# Shaping a nanobody against a bacterial papain-family protease

A glutamate on a target loop stands out at this site, where it draws arginines from the nanobody's CDR3 into salt bridges. The target is a bacterial papain-family cysteine protease, possibly a single domain of it, and the site also includes strands bearing hydrophobic side chains.

Target sequence: MAQHLNQMKGCLASGYPFIIGFAVYESFESKKVAETGHAPMPAHAEKMLGGHCVLVVGYDDAHQRFILRNSWGVAWGMEGYFTLPYGYLMDPNLSSDFWTIRLVAA

Starting nanobody: QVQLVESGGGLVQPGGRLRLSCAASGFTERILLMQWYRQSPGTERELVAAIITTTGATDYGDSVKGRFTISRDNAKTTVYLEMNSLKPEDTATYYCSARDIYKRYWGRGTQVTVSS

Backbone model:
Amino acid sequence: MAQHLNQMKGCLASGYPFIIGFAVYESFESKKVAETGHAPMPAHAEKMLGGHCVLVVGYDDAHQRFILRNSWGVAWGMEGYFTLPYGYLMDPNLSSDFWTIRLVAA
Amino acid sequence: QVQLVESGGGLVQPGGRLRLSCAASGFTERILLMQWYRQSPGTERELVAAIITTTGATDYGDSVKGRFTISRDNAKTTVYLEMNSLKPEDTATYYCSARDIYKRYWGRGTQVTVSS
């Protein structure tokens, strides 16, 4: 657990964003998340709505959240970005399909 | 008190370059994201560039990609916009924006005019 978290943060700190797929629950599509960009861990009674692929671009240790770039426009969330708790990306039931993105060198 | 102070704007000929600076101070929460926006009279504010302060990850508006570069100093309190190959359509007021986890703050803007 802690080893995977440190590996994810180390990858980001070295300049390598990565793609994830994550399980979208009802709270993610709430008005509060659309306004603030801060998604919670899903509650036990929430229904899963589907999967979504996004780019992980940063983290905030003070709040223990990853920063992700969404594709739903700059008016959605945190100026087009959003946050997930560290636990979201460490739970294989909530996230998967991790891929690094590498830019073609000029 | 939270402050964002832009500088470096001015008048430049087409093909020229400018470097804008934005100094952030007075934040009690960590700044997560710093951005440059621009606005011409009669238009909506347009995202120019963004940088994630913890990682340095960047993003750019399509109209400036390849010509503008956003960067930050080592202390992560100042963000820059290097503007190359300037065109008349880049004429606008350029605004710095910084966001902590709760809210976004704006600077007062700096004018960039690209004109022969």

All structures and effects on binding described here are computed by a predictive model, not measured at the bench. Residues are numbered sequentially along each chain, not by an antibody scheme. Each mutant is made from, and compared with, the best design so far, called the incumbent.

## 1. Ile52 to Leu

Problem: In the binder's CDR2, Ile52 rests against target Val57, Ile67 and Tyr81. What happens when it becomes leucine?

Solution: Predicted affinity decreases sharply, and the starting design remains the incumbent. The mutant cannot be placed reliably on the target, suggesting that this hydrophobic patch depends on isoleucine's particular shape.

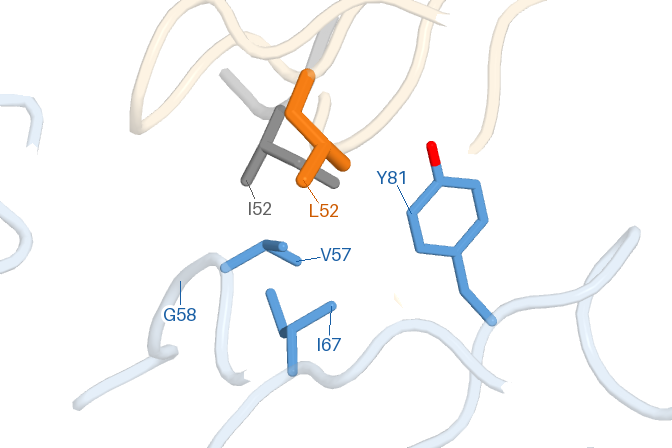
Ile52 to Leu, with the old side chain gray, the new one orange, and target Val57, Ile67 and Tyr81 blue. Throughout, dashed lines are the polar contacts of just the one model drawn; a bond that most other predictions lack is treated as absent in the text.

## 2. Arg30 to Trp

Problem: Arg30 in CDR1 only grazes target Asp60. How does tryptophan fare there?

Solution: It ranks far worse and is dropped. No dependable binding arrangement emerges. The slight original contact explains little, though a bulky ring may suit this acidic neighborhood poorly.

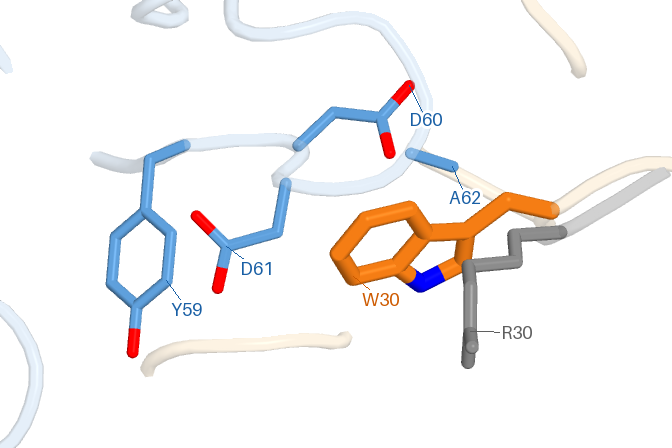
Arg30 to Trp, overlaid on the incumbent's pose, beside target Tyr59, Asp60 and Asp61.

## 3. Leu32 to Lys

Problem: Leu32 in CDR1 lies against target Asp60 and Ile67. What does a positively charged lysine do here?

Solution: The modelled interaction gets weaker, so leucine stays. Lysine touches the same residues without forming a salt bridge. Binder Ile101 gains contact with target Arg65, Ile67 and Thr83, while binder Arg99 and Arg104 lose their packing against target Glu79. An unpaired charge beside Ile67 is plausibly costly.

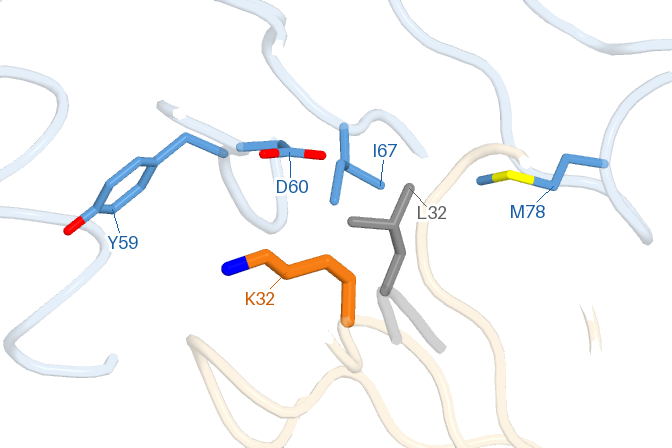
Leu32 to Lys, with target Asp60, Ile67 and Met78.

## 4. Glu29 to Leu

Problem: Glu29 in CDR1 makes only glancing contact with target His63. What if it becomes leucine?

Solution: The mutant comes out far behind in the prediction and is set aside. Its position on the target is uncertain. The contacts do not explain this, but the spot may prefer a polar side chain.

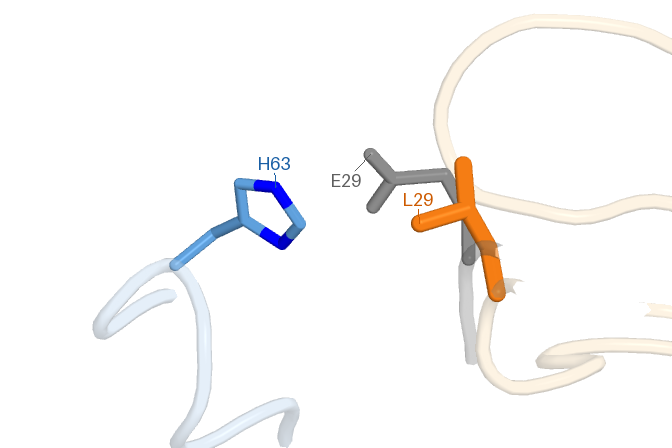
Glu29 to Leu, next to target His63.

## 5. Arg104 to Lys

Problem: Arg104 in CDR3 leans on target Glu79 and forms a salt bridge with it. How does lysine compare?

Solution: Lysine ranks worse, and arginine is retained. The salt bridge and packing survive, but binder Arg99 no longer packs against Glu79. Arginine's broad, flat end may organize this charged cluster better.

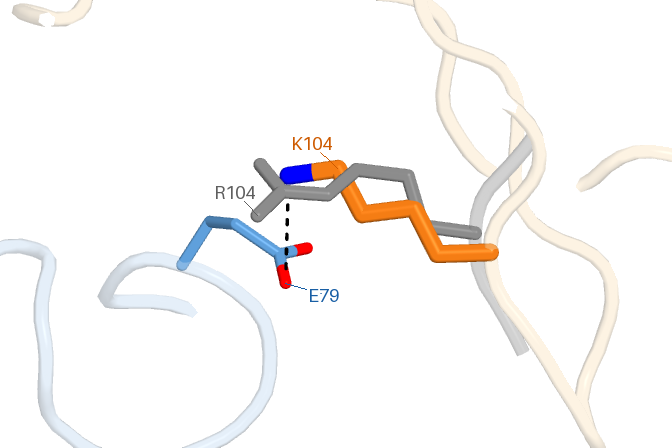
Arg104 to Lys, with target Glu79.

## 6. Thr55 to Glu

Problem: Thr55 in CDR2 touches target Leu12, Gly58 and Tyr59 and hydrogen-bonds to the backbone of target Val57. What follows from substituting glutamate?

Solution: The substitution is expected to hurt badly and is rejected. The model finds no convincing complex, probably because a longer, charged side chain fits poorly against this stretch of backbone.

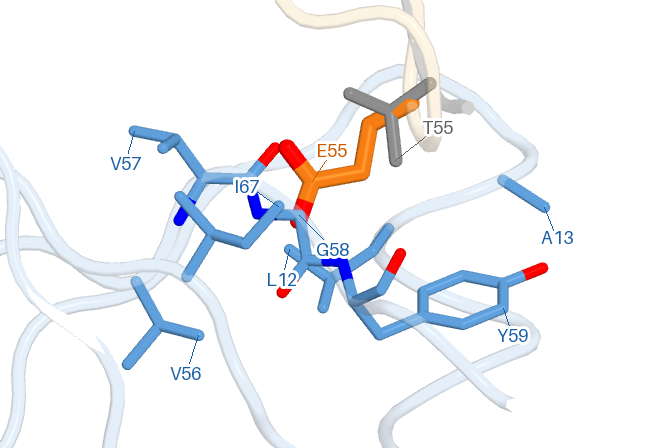
Thr55 to Glu, overlaid on the incumbent's pose, among target Leu12, Val57, Gly58 and Tyr59.

## 7. Thr55 to Val

Problem: Valine resembles threonine, with a methyl replacing the hydroxyl. How does it do in place of binder Thr55, which bonds to the target's Val57 backbone?

Solution: Predicted affinity decreases steeply, leaving the incumbent in place. Valine keeps the packing and adds target Ala13, but the hydrogen bond disappears. The hydroxyl appears to matter more than extra hydrophobic contact.

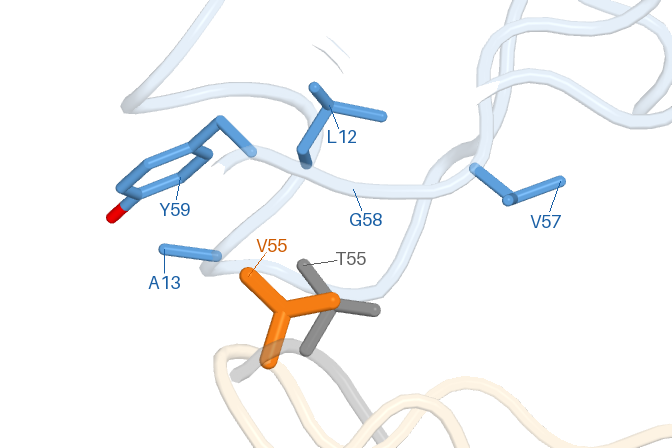
Thr55 to Val, with target Leu12, Ala13 and Val57.

## 8. Tyr102 to Leu

Problem: Tyr102 in CDR3 just brushes target His63. What is the effect of leucine?

Solution: This mutant ranks far worse and is discarded. It has no trustworthy placement on the target. So faint a contact cannot account for that; perhaps the ring supports the shape of CDR3.

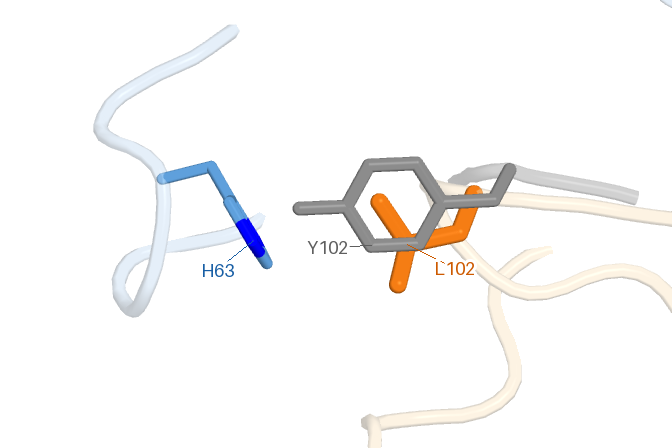
Tyr102 to Leu, near target His63.

## 9. Ile101 to Leu

Problem: Ile101 in CDR3 sits against target His38 and His63, and its backbone hydrogen-bonds to His38. Does changing to leucine matter?

Solution: The modelled interaction gets weaker, so isoleucine stays. Leucine makes the same contacts, which leaves the result unexplained, although its different branching may fit less snugly.

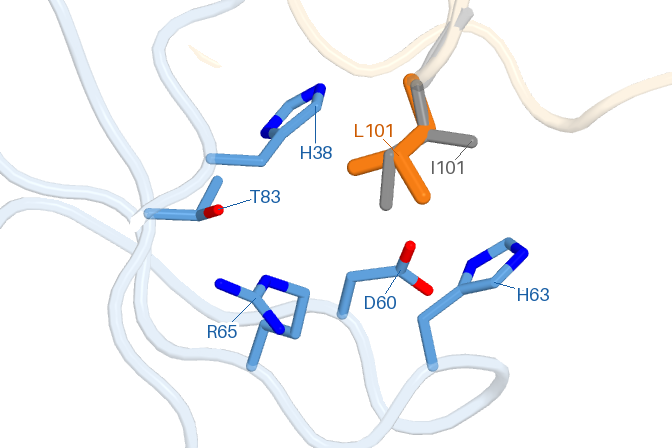
Ile101 to Leu, with target His38, His63 and Arg65.

## 10. Ile101 to Thr

Problem: Threonine branches at the same carbon as isoleucine, but is smaller and polar. How does it serve in place of binder Ile101, against target His38 and His63?

Solution: It falls far behind in the prediction and is not kept. No well-defined complex results. Taken with the leucine mutant, this suggests that both hydrophobic bulk and shape count here.

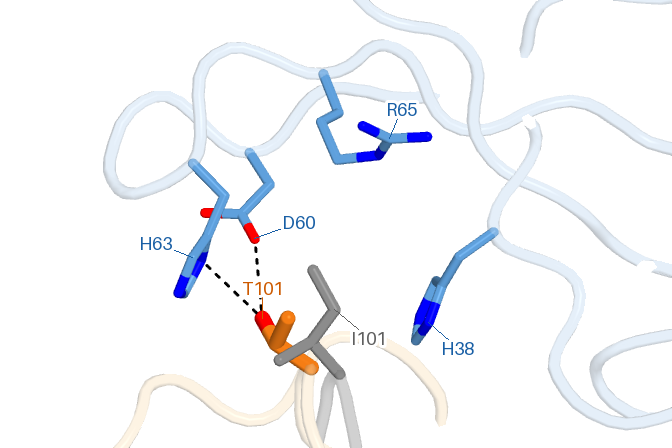
Ile101 to Thr, with target His38, Asp60 and His63.

## 11. Thr54 to Ser

Problem: Thr54 in CDR2 hydrogen-bonds to the backbone of target Tyr59. What does serine, one methyl smaller, do?

Solution: Predicted affinity increases, and this mutant becomes the incumbent. Serine keeps the hydrogen bond. The contacts show no cause for the gain, but a smaller residue may settle more easily against the target strand.

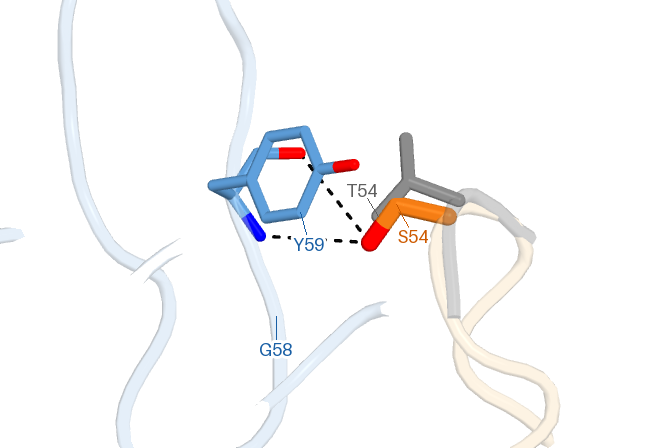
Thr54 to Ser, beside target Gly58 and Tyr59.

## 12. Asp59 to Tyr

Problem: The binder's Asp59, in CDR2, touches target Arg69 and forms a salt bridge with it. What happens with tyrosine?

Solution: The modelled interaction gets much weaker, so aspartate remains. Tyrosine lies against Arg69, with a hydrogen bond replacing the salt bridge. Binder Gln35 gains a hydrogen bond to target Glu79, while binder Leu33 loses contact with target Tyr81. The large ring may disturb the surrounding fit.

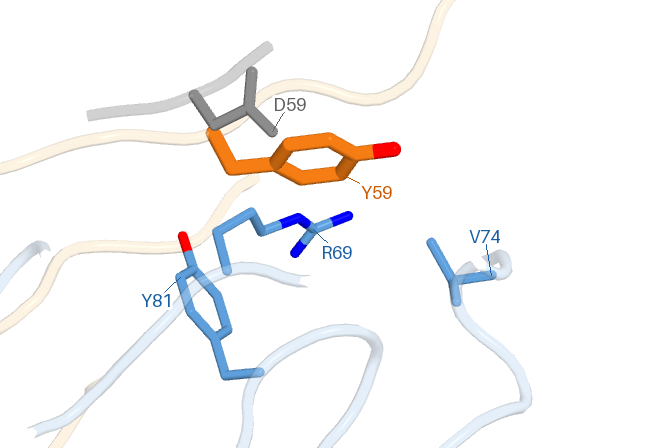
Asp59 to Tyr, with target Arg69, Val74 and Tyr81.

## 13. Thr55 to Ser

Problem: In the incumbent, binder Thr55 touches target Leu12 and bonds to the target's Val57 backbone. How does serine compare?

Solution: It ranks better and is carried forward alongside Ser54. Those contacts persist, and binder Ser54 now also packs against target Tyr59. A small side chain with a hydroxyl seems best here, consistent with the glutamate and valine results.

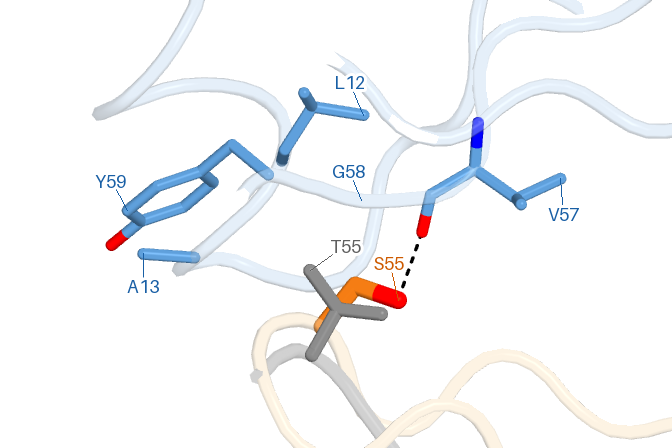
Thr55 to Ser, with target Leu12, Val57 and Tyr59.

## 14. Ala57 to Ile

Problem: The binder's Ala57, in CDR2, scarcely reaches the target's Val57. What does the larger isoleucine do?

Solution: The substitution is expected to help, and it joins both serines in the incumbent. Isoleucine nestles against target Gly15, Pro17 and Val57, probably covering nonpolar surface that alanine leaves open.

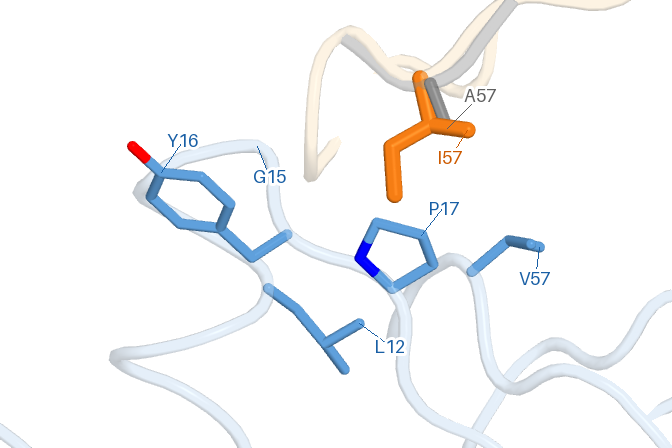
Ala57 to Ile, with target Gly15, Pro17 and Val57.

## 15. Glu29 to Gln

Problem: Binder Glu29 still only skims target His63. What if glutamine removes its charge?

Solution: The ranking is essentially unchanged, and the incumbent keeps glutamate. Glutamine makes the same marginal contact. Given the leucine result, polarity seems more important here than charge.

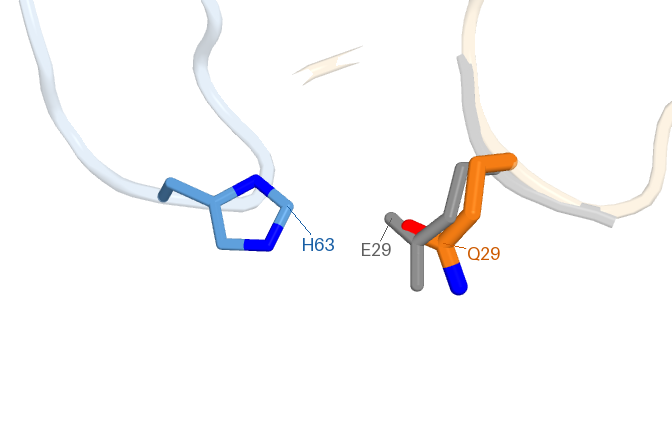
Glu29 to Gln, next to target His63.

## 16. Ser54 to Arg

Problem: Binder Ser54 rests on target Tyr59 and hydrogen-bonds to its backbone. How does arginine fare?

Solution: Predicted affinity decreases, so serine stays. Arginine still touches Tyr59 but loses the hydrogen bond, a likely cause of the decline. Elsewhere, binder Leu47 meets target Val74, and binder Arg99 stops packing against target Glu79.

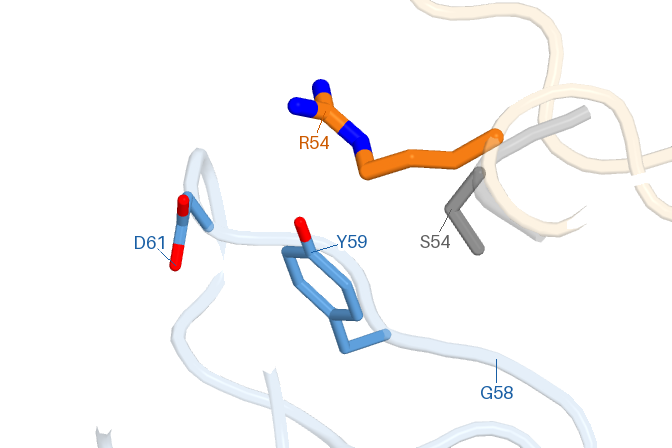
Ser54 to Arg, with target Gly58, Tyr59 and Asp61.

## 17. Asp59 to Asn

Problem: Binder Asp59 forms a salt bridge with target Arg69. What happens with asparagine, which is neutral and similar in size?

Solution: The mutant comes out about level in the prediction, and the incumbent stands. Asparagine touches Arg69 without a salt bridge, while binder Arg30 gains one with target Asp60. Set beside tyrosine, this suggests that size matters more than charge, though the new bridge may be compensating.

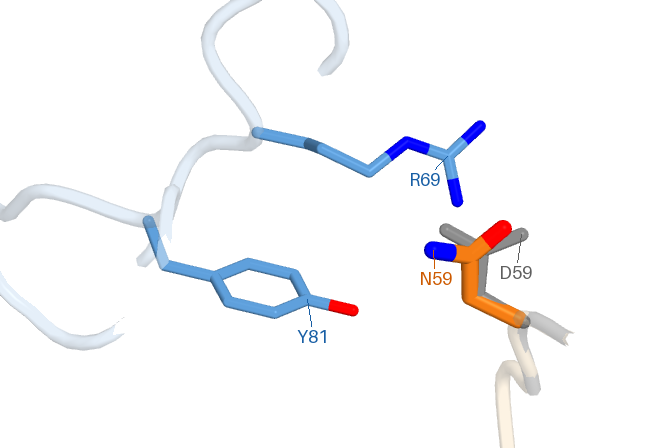
Asp59 to Asn, with target Arg69 and Tyr81.

## What this target wants from a binder

The best design combines Thr54 to Ser, Thr55 to Ser and Ala57 to Ile, all in CDR2. It ranks far better than the starting nanobody, and its interface is predicted with confidence.

Final nanobody: QVQLVESGGGLVQPGGRLRLSCAASGFTERILLMQWYRQSPGTERELVAAIITSSGITDYGDSVKGRFTISRDNAKTTVYLEMNSLKPEDTATYYCSARDIYKRYWGRGTQVTVSS

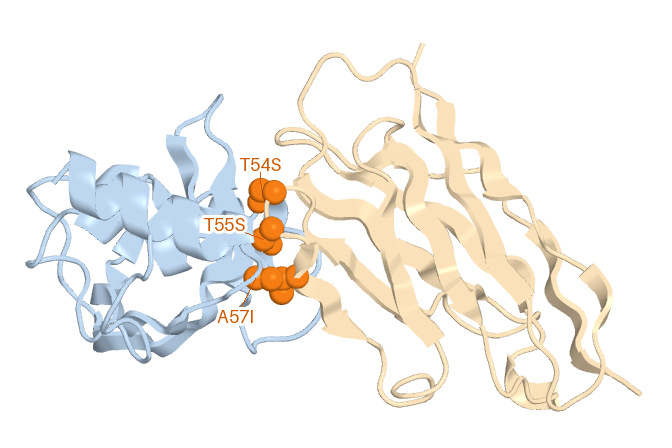
The whole final complex, with the target pale blue, the binder pale orange, and the substituted side chains Ser54, Ser55 and Ile57 as orange spheres.

In CDR2, the predictions favor small hydroxyl-bearing residues at positions 54 and 55, where serines hydrogen-bond to the backbone of target Tyr59 and Val57. They favor isoleucine at binder position 52 against target Val57, Ile67 and Tyr81, at 57 against target Gly15, Pro17 and Val57, and at 101 against target His38 and His63. Binder Leu32 and Leu33 extend the hydrophobic contact over target Ile67 and Tyr81.

Among the polar contacts, the favored design pairs binder Arg99 and Arg104 with target Glu79, and arginine ranks above lysine at 104. A compact aspartate or asparagine at binder position 59 suits target Arg69.

On the binder, the predictions disfavor long charged residues at 54 and 55, loss of the hydroxyl at 55, lysine at 32, tyrosine at 59, threonine at 101, and even leucine at 52 or 101. Positions that hardly meet the target also call for care: leucine at 29 or 102 and tryptophan at 30 are each expected to hurt greatly.